The binder covers a mostly helical face of a rubrerythrin diiron-binding domain-containing protein from Calditrichota. This surface has a small hydrophobic patch at one end, a polar and charged band across the middle, and a phenylalanine-rich patch bordered by glutamates at the other end. The binder, a 69-residue miniprotein, meets it with its first two helices.

Target sequence: MSKLSPESLHALLMAMQNEQDTVQIYEHMLRHVTNPQARELLHRLIVEEHNHEQKIKERFFEGGGEMVEESKIIGMDEKFPDRGQIFHVELENCNVSELVNIAIESEQMNRDFYRSQEKRARHNEVKEIFKWLAEQEEIHISNLRNEYGSYLT

Starting binder: MTERERKKDLLKRAFENAEKAQKNPDTEELIYFQSLRTVVFNAFVRGESVEEETLEEFESLIKKYEALN

Folding the sequences together gives this model.
Amino acid sequence: MSKLSPESLHALLMAMQNEQDTVQIYEHMLRHVTNPQARELLHRLIVEEHNHEQKIKERFFEGGGEMVEESKIIGMDEKFPDRGQIFHVELENCNVSELVNIAIESEQMNRDFYRSQEKRARHNEVKEIFKWLAEQEEIHISNLRNEYGSYLT
Amino acid sequence: MTERERKKDLLKRAFENAEKAQKNPDTEELIYFQSLRTVVFNAFVRGESVEEETLEEFESLIKKYEALN
Repeated sequence: MSKLSPESLHALLMAMQNEQDTVQIYEHMLRHVTNPQARELLHRLIVEEHNHEQKIKERFFEGGGEMVEESKIIGMDEKFPDRGQIFHVELENCNVSELVNIAIESEQMNRDFYRSQEKRARHNEVKEIFKWLAEQEEIHISNLRNEYGSYLT
Repeated sequence: MTERERKKDLLKRAFENAEKAQKNPDTEELIYFQSLRTVVFNAFVRGESVEEETLEEFESLIKKYEALN
């Protein structure tokens, strides 16, 4: 893979943060859930989010990101987008139904971001990873809407 | 070896063994490994230090997975 532009490396770092924010939501849900099947689904979703991160990290390193610190890719006054106010502070006060809705919203935001990045990307390999990520988020949205709720009722 | 070079080495070894780690039937250990990988990766790209104990635990799991067929 050719060396990626700073813009592409920045987009991959944002994607990693998005995936990690979603893991935090799932970990919060685990604190509220005792149903074994729901817990198994949550563990699977967490593993899958980490697998997304791994693929993004590999692309980042293959694209030359290992030679560059974050501050040189991202402007010093711009960091990863921070969804943390909703996901970090408010999550402790949420019941399970609210957490499921927050998780769906997070996955929808991630999907929309990945679709946007796919459209903007100039490198085919970057386009392909963002396309794949959007597809994976759609699957997670479906799991949350259709499968997860039945385990908690 | 500098800490930055050590983090880079560990991350590359973790990437090379990701598929073996994925076969781990102990899901909680797998998630722990994945979490350590993220902590070390974030510190690497941010130019931050990681506690020696964290690096040792990460390497211990990497070695476990390197030893699998």

All structures here are models, and every effect on binding is a computed estimate that has not been tested experimentally. Each mutant is made from the best binder so far, called the baseline, and all swaps are in the binder.

## Mutant 1: R4Y

With R4Y in place, the binder is predicted to underperform the baseline. Arg4, early in binder helix 1, only grazes target Glu66 and Glu69, and tyrosine is just as peripheral beside target Glu66 and Met67. The swap may give up a useful attraction to this acidic edge without burying the ring in return. The starting design remains the baseline.

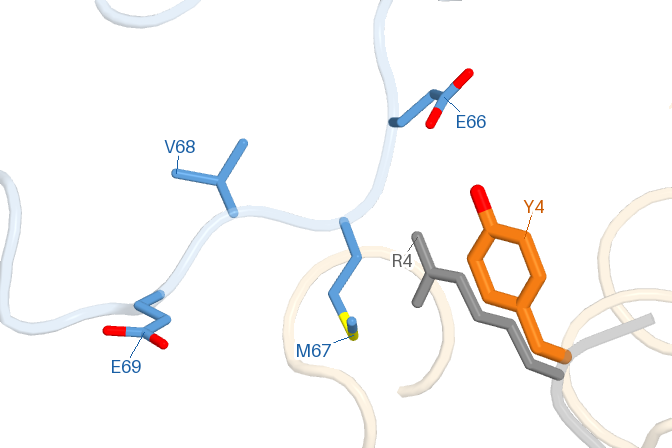
R4Y beside target Glu66, Met67, Val68 and Glu69, with the old side chain gray, the new one orange and target residues blue. Each close-up shows one of several predicted models, with close polar atoms joined by dashes; the text follows the consensus of the predictions, so the two can differ.

## Mutant 2: I31L+F44T

Against the baseline, the I31L+F44T variant loses heavily on predicted affinity. Both sites lie on binder helix 2, where Ile31 rests against target His43, Ile46 and Val47, and Phe44 against target Phe61 and Glu66. The mutant cannot be placed reliably, so its contacts are unknown. Altering hydrophobic packing at both ends at once may be too much, but neither swap can be blamed alone, and both are dropped.

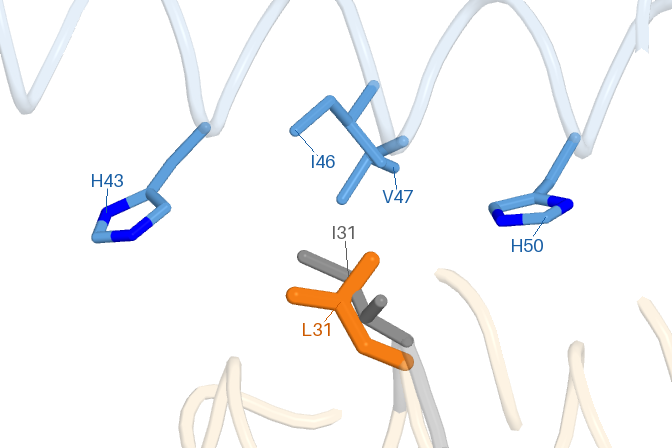
I31L with target His43, Ile46, Val47 and His50.

## Mutant 3: L11I

The L11I mutant should bind the target more avidly than the baseline. At this helix 1 position, leucine and isoleucine both lie against target Phe61, while binder Ala18 loses its contact with target Gln54. The branched shape of isoleucine may fit the ring better, though the contacts do not explain the gain. L11I is carried forward.

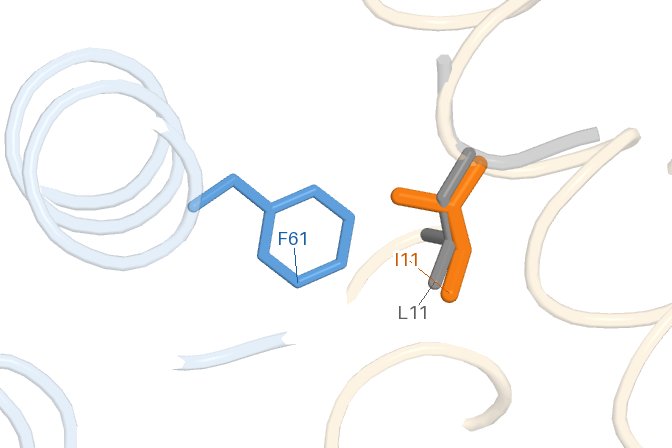
L11I next to target Phe61.

## Mutant 4: I11L+L30Y

What I11L+L30Y produces is much weaker predicted binding, with no dependable model of the complex. I11L merely restores the starting leucine beside target Phe61, so the loss of a defined placement points to L30Y. Binder Leu30, on helix 2, sits against target Val47, where a long, rigid tyrosine probably lacks room. The baseline stands.

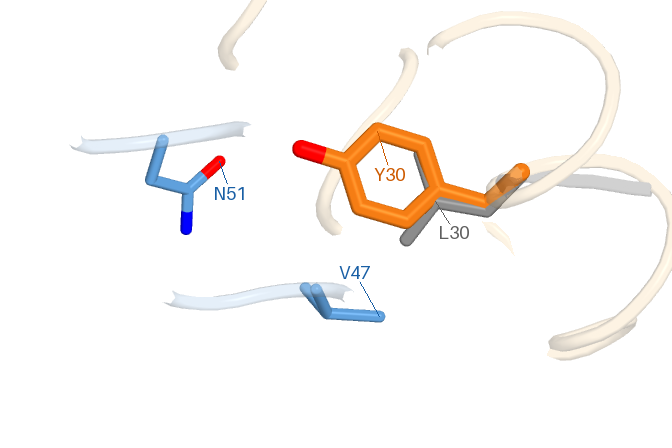
L30Y, overlaid on the earlier design's pose, with target Val47 and Asn51.

## Mutant 5: F41P+F44L

With F41P+F44L in place, the binder is expected to fall far short of the baseline. Binder Phe41 nestles among target Met16, Lys57, Phe60 and Phe61, and binder Phe44 covers target Phe61 and Glu66. The mutant has no trustworthy placement. Proline both removes the ring and breaks helical hydrogen bonding, making it the likelier culprit, although the swaps are not separated. Neither is kept.

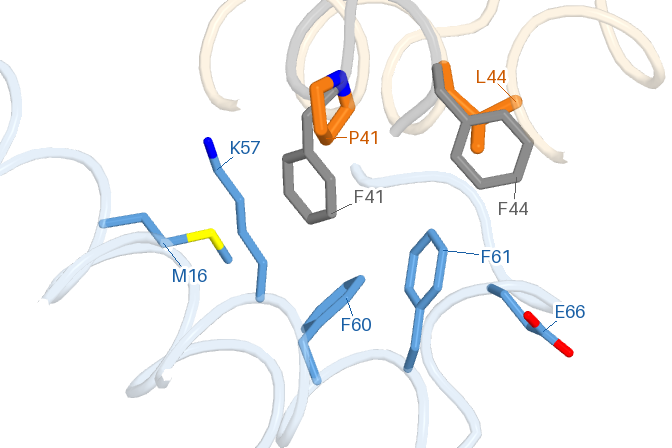
F41P+F44L, overlaid on the earlier design's pose, with target Met16, Lys57, Phe60, Phe61 and Glu66.

## Mutant 6: K12L+T27I

Against the baseline, the K12L+T27I variant wins on predicted affinity. On helix 1, binder residue 12 trades a salt bridge with target Glu66 for packing against target Phe61, and binder Lys8 takes over the bridge. On helix 2, Ile27 keeps the threonine's contact with target His43 and also reaches target Val47. More nonpolar contact, with the charge pairing preserved, plausibly explains the gain, but each swap's share is unknown. Both join the baseline.

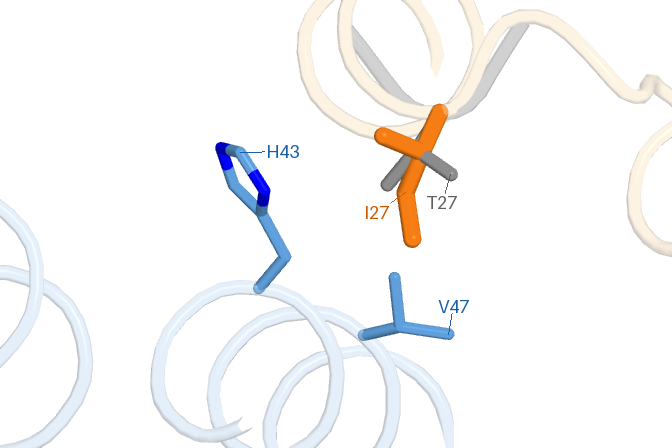
T27I with target His43 and Val47.

## Mutant 7: Q22K+T38M

The Q22K+T38M mutant should bind far less avidly than the baseline. Binder Gln22, on helix 1, hydrogen-bonds to target Asn51. Binder Thr38, on helix 2, touches target Gln20 and hydrogen-bonds to target Glu53 and Lys57. The new contacts are too uncertain to read, but methionine cannot replace a hydroxyl's bonds and lysine is an imperfect substitute for an amide. Either could upset the polar band, and both are discarded.

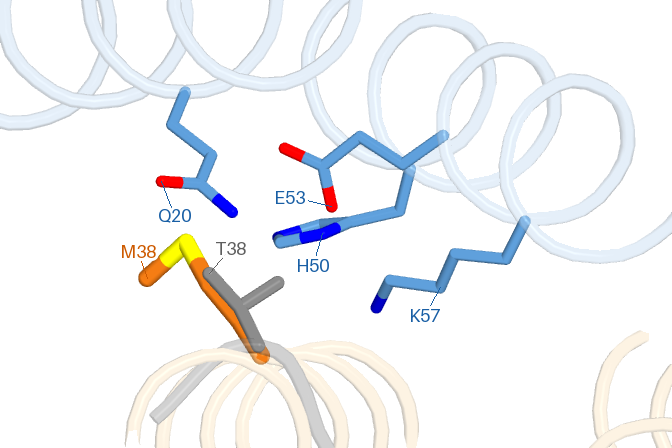
T38M among target Gln20, His50, Glu53 and Lys57.

## Mutant 8: I31L+F41M

What I31L+F41M produces is a steep fall in computed binding. The model finds no convincing way to seat this mutant. Leucine changes the shape presented to target His43, Ile46 and Val47, while flexible methionine replaces the flat ring beside target Phe60 and Phe61. Both are hydrophobic, which suggests that shape matters in at least one of these sites. The baseline is unchanged.

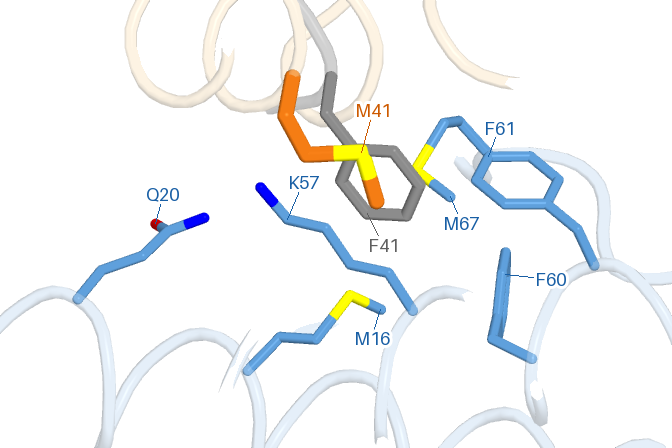
F41M with target Met16, Gln20, Lys57, Phe60, Phe61 and Met67.

## Mutant 9: R37N+F44I

With R37N+F44I in place, the binder is predicted to outperform the baseline. Binder Arg37, midway along helix 2, touches and hydrogen-bonds to target Gln54 but holds a positive charge near target Lys57. Neutral asparagine hydrogen-bonds to that lysine instead, probably turning a repulsion into an attraction.

Binder Ile44 keeps the contact with target Phe61 but not with target Glu66. Elsewhere, binder Phe41 and Val45 gain packing against target Leu13 and Glu70 respectively, and binder Leu12 leaves target Phe61. The benefit could come from charge relief, repacking or both, and the pair is carried forward.

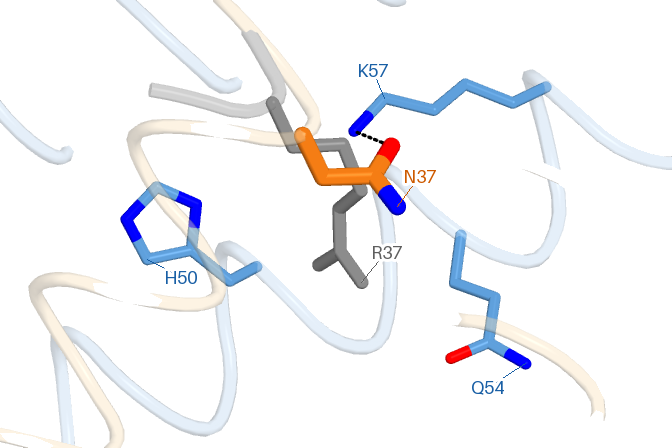
R37N beside target His50, Gln54 and Lys57.

## Mutant 10: R46K

Against the baseline, the R46K variant roughly ties on predicted affinity. In the starting design, Arg46 of binder helix 2 forms a salt bridge with target Glu70 and lies against target Phe80, but in this baseline it only brushes them. Lysine keeps the charge and a faint contact with Glu70, so little seems to be at stake. Arginine stays.

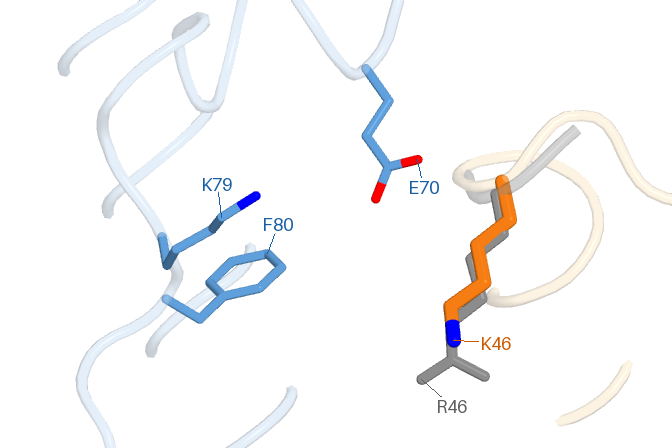
R46K near target Glu70, Lys79 and Phe80.

## Mutant 11: Q34E+F41M

The Q34E+F41M mutant should bind much less avidly than the baseline, and its position on the target is unresolved. Binder Gln34, on helix 2, lies against target Val47 and His50 and hydrogen-bonds to target Asn51. Glutamate would put a charge there and remove the amide's hydrogen-bond donor. Methionine again takes the ring out of the target's aromatic patch. F41M is shared with mutant 8, which is suggestive but does not isolate it. Neither swap is retained.

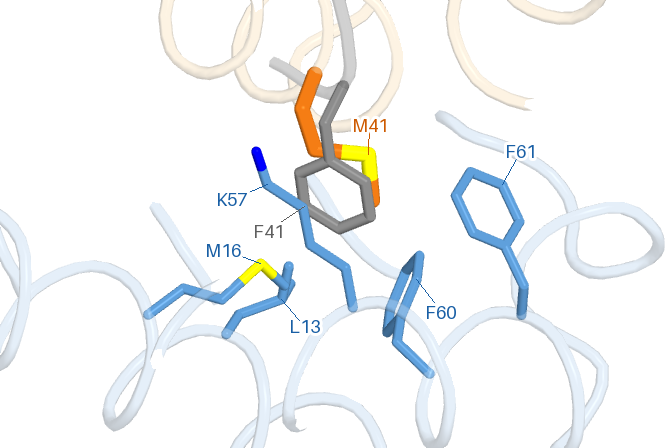
F41M with target Leu13, Met16, Lys57, Phe60 and Phe61.

## Mutant 12: I11P+I27W

What I11P+I27W produces is far weaker modeled binding. Binder Trp27 still covers target His43 and Val47, but Pro11 loses the isoleucine's hold on target Phe61. Along the same helix, binder Lys8 loses its packing and salt bridge with target Glu66, and binder Phe15 parts from target Lys57, as might follow if proline distorts helix 1. New contacts from binder Ile44 to target Met67 and binder Arg46 to target Gln17 evidently do not compensate. The baseline stands.

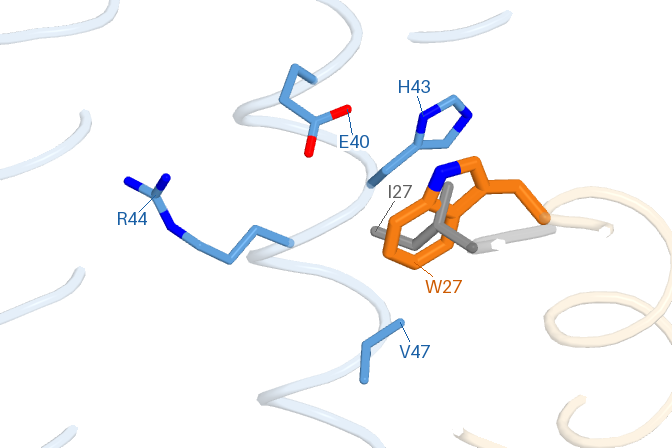
I27W with target Glu40, His43, Arg44 and Val47.

## Mutant 13: Q22Y+I27Y

With Q22Y+I27Y in place, the binder is predicted to underperform the baseline by a wide margin. Binder Tyr22 leans on target His50 and Asn51 without the glutamine's hydrogen bond, and binder Tyr27 stays on target His43 and Val47. Binder Ala18 and Asn37 pick up target Gln54, and binder Pro25 reaches target Val47. However, binder Ile31 and Gln34 both lose that valine, and Ile31 also loses target His43. The rings may wedge apart a snug patch, and both are dropped.

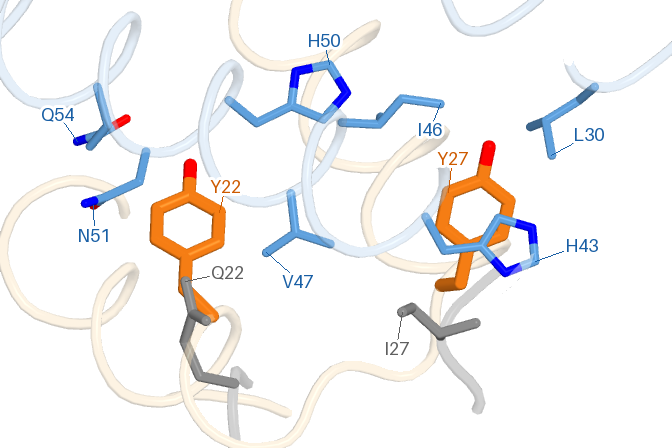
Q22Y+I27Y with target His43, Ile46, Val47, His50, Asn51 and Gln54.

## Mutant 14: F15V+E28M

Against the baseline, the F15V+E28M variant loses badly on computed affinity. Binder Phe15 reaches from helix 1 across target Gln54, Lys57 and Glu58, whereas valine touches only Glu58. On helix 2, Met28 firms up the glutamate's glancing contact with target His43. Binder Ala18 gains target Gln54, but binder Lys8 and Gln34 lose packing against target Glu66 and Val47, and binder Thr38 loses its hydrogen bond to target Lys57. The missing ring is a plausible but unproven cause. Neither swap is kept.

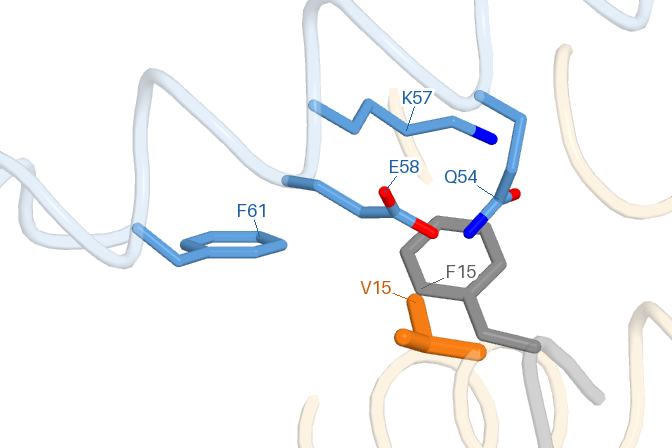
F15V beside target Gln54, Lys57, Glu58 and Phe61.

## Mutant 15: L30V+S35V

The L30V+S35V mutant should bind far less avidly than the baseline. On binder helix 2, the shorter Val30 now only skims target Val47, and residue 35 remains at the fringe of target His50. Binder Thr38 also loses its packing against target Gln20. These modest changes do not explain so large a drop, although valine's low helix propensity could contribute. The baseline is unchanged.

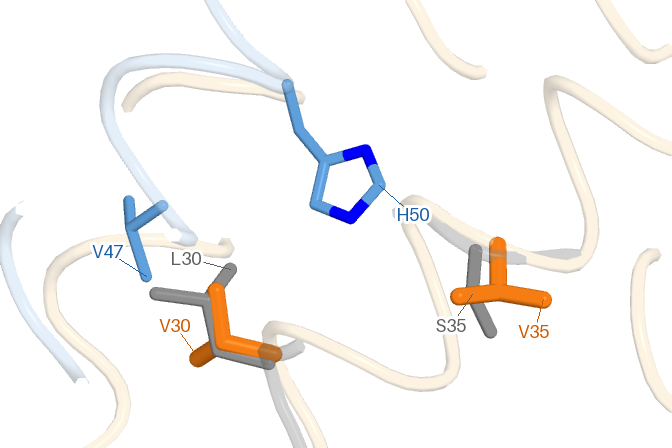
L30V+S35V with target Val47 and His50.

## Mutant 16: L30V+R46K

What L30V+R46K produces is essentially unaltered predicted binding. Binder Val30 again draws back from target Val47, though binder Gln22 now packs there, and Lys46, like the arginine, only grazes target Glu70. Since R46K alone is about neutral, L30V appears tolerated. The loss in mutant 15 therefore probably comes from S35V, alone or in combination with L30V. Neither swap is adopted.

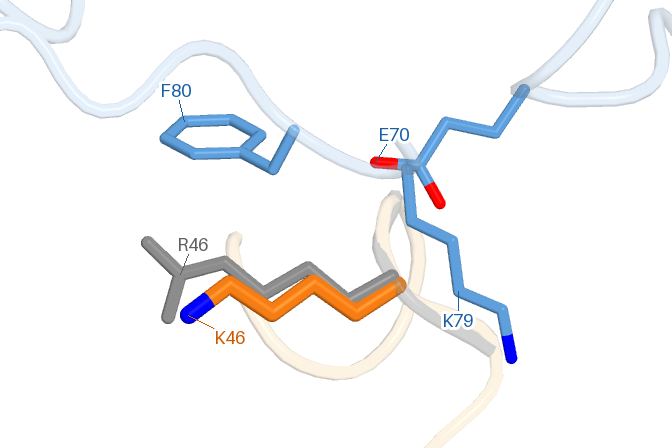
R46K with target Glu70, Lys79 and Phe80.

## The resulting design and the target's preferences

The best design is mutant 9, which carries L11I+K12L+T27I+R37N+F44I. It is predicted to bind far better than the starting design, and its interface is modeled with confidence.

Final binder: MTERERKKDLILRAFENAEKAQKNPDIEELIYFQSLNTVVFNAIVRGESVEEETLEEFESLIKKYEALN

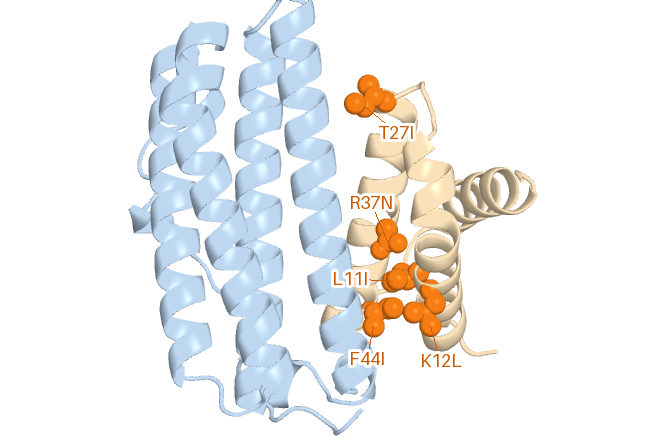
The whole final complex, with the target pale blue, the binder pale orange and the side chains that differ from the start as orange spheres.

The predictions favor well-fitted hydrophobic side chains at both ends of the interface. Around target Phe60 and Phe61, that means binder Phe41 supported by Ile11, Ile44 and Val45, with binder Phe15 spanning the neighboring side chains of target Gln54, Lys57 and Glu58. Around target His43 and Val47, it means isoleucine at binder positions 27 and 31 and leucine or valine at 30.

Between the patches, they favor neutral hydrogen-bonding groups: binder Gln22 and Gln34 for target Asn51, binder Asn37 for target Lys57, and binder Thr38 for target Glu53 and Lys57. Positive charge suits binder positions 4 and 8 near target Glu66, while binder position 46 accepts arginine or lysine.

The models argue against proline in either helix, bulky rings at binder positions 22, 27 and 30, removal of the rings at 15 and 41, valine at 35, and positive charge beside target Lys57. Most of these lessons come from paired swaps, so the preference at any single position remains an inference.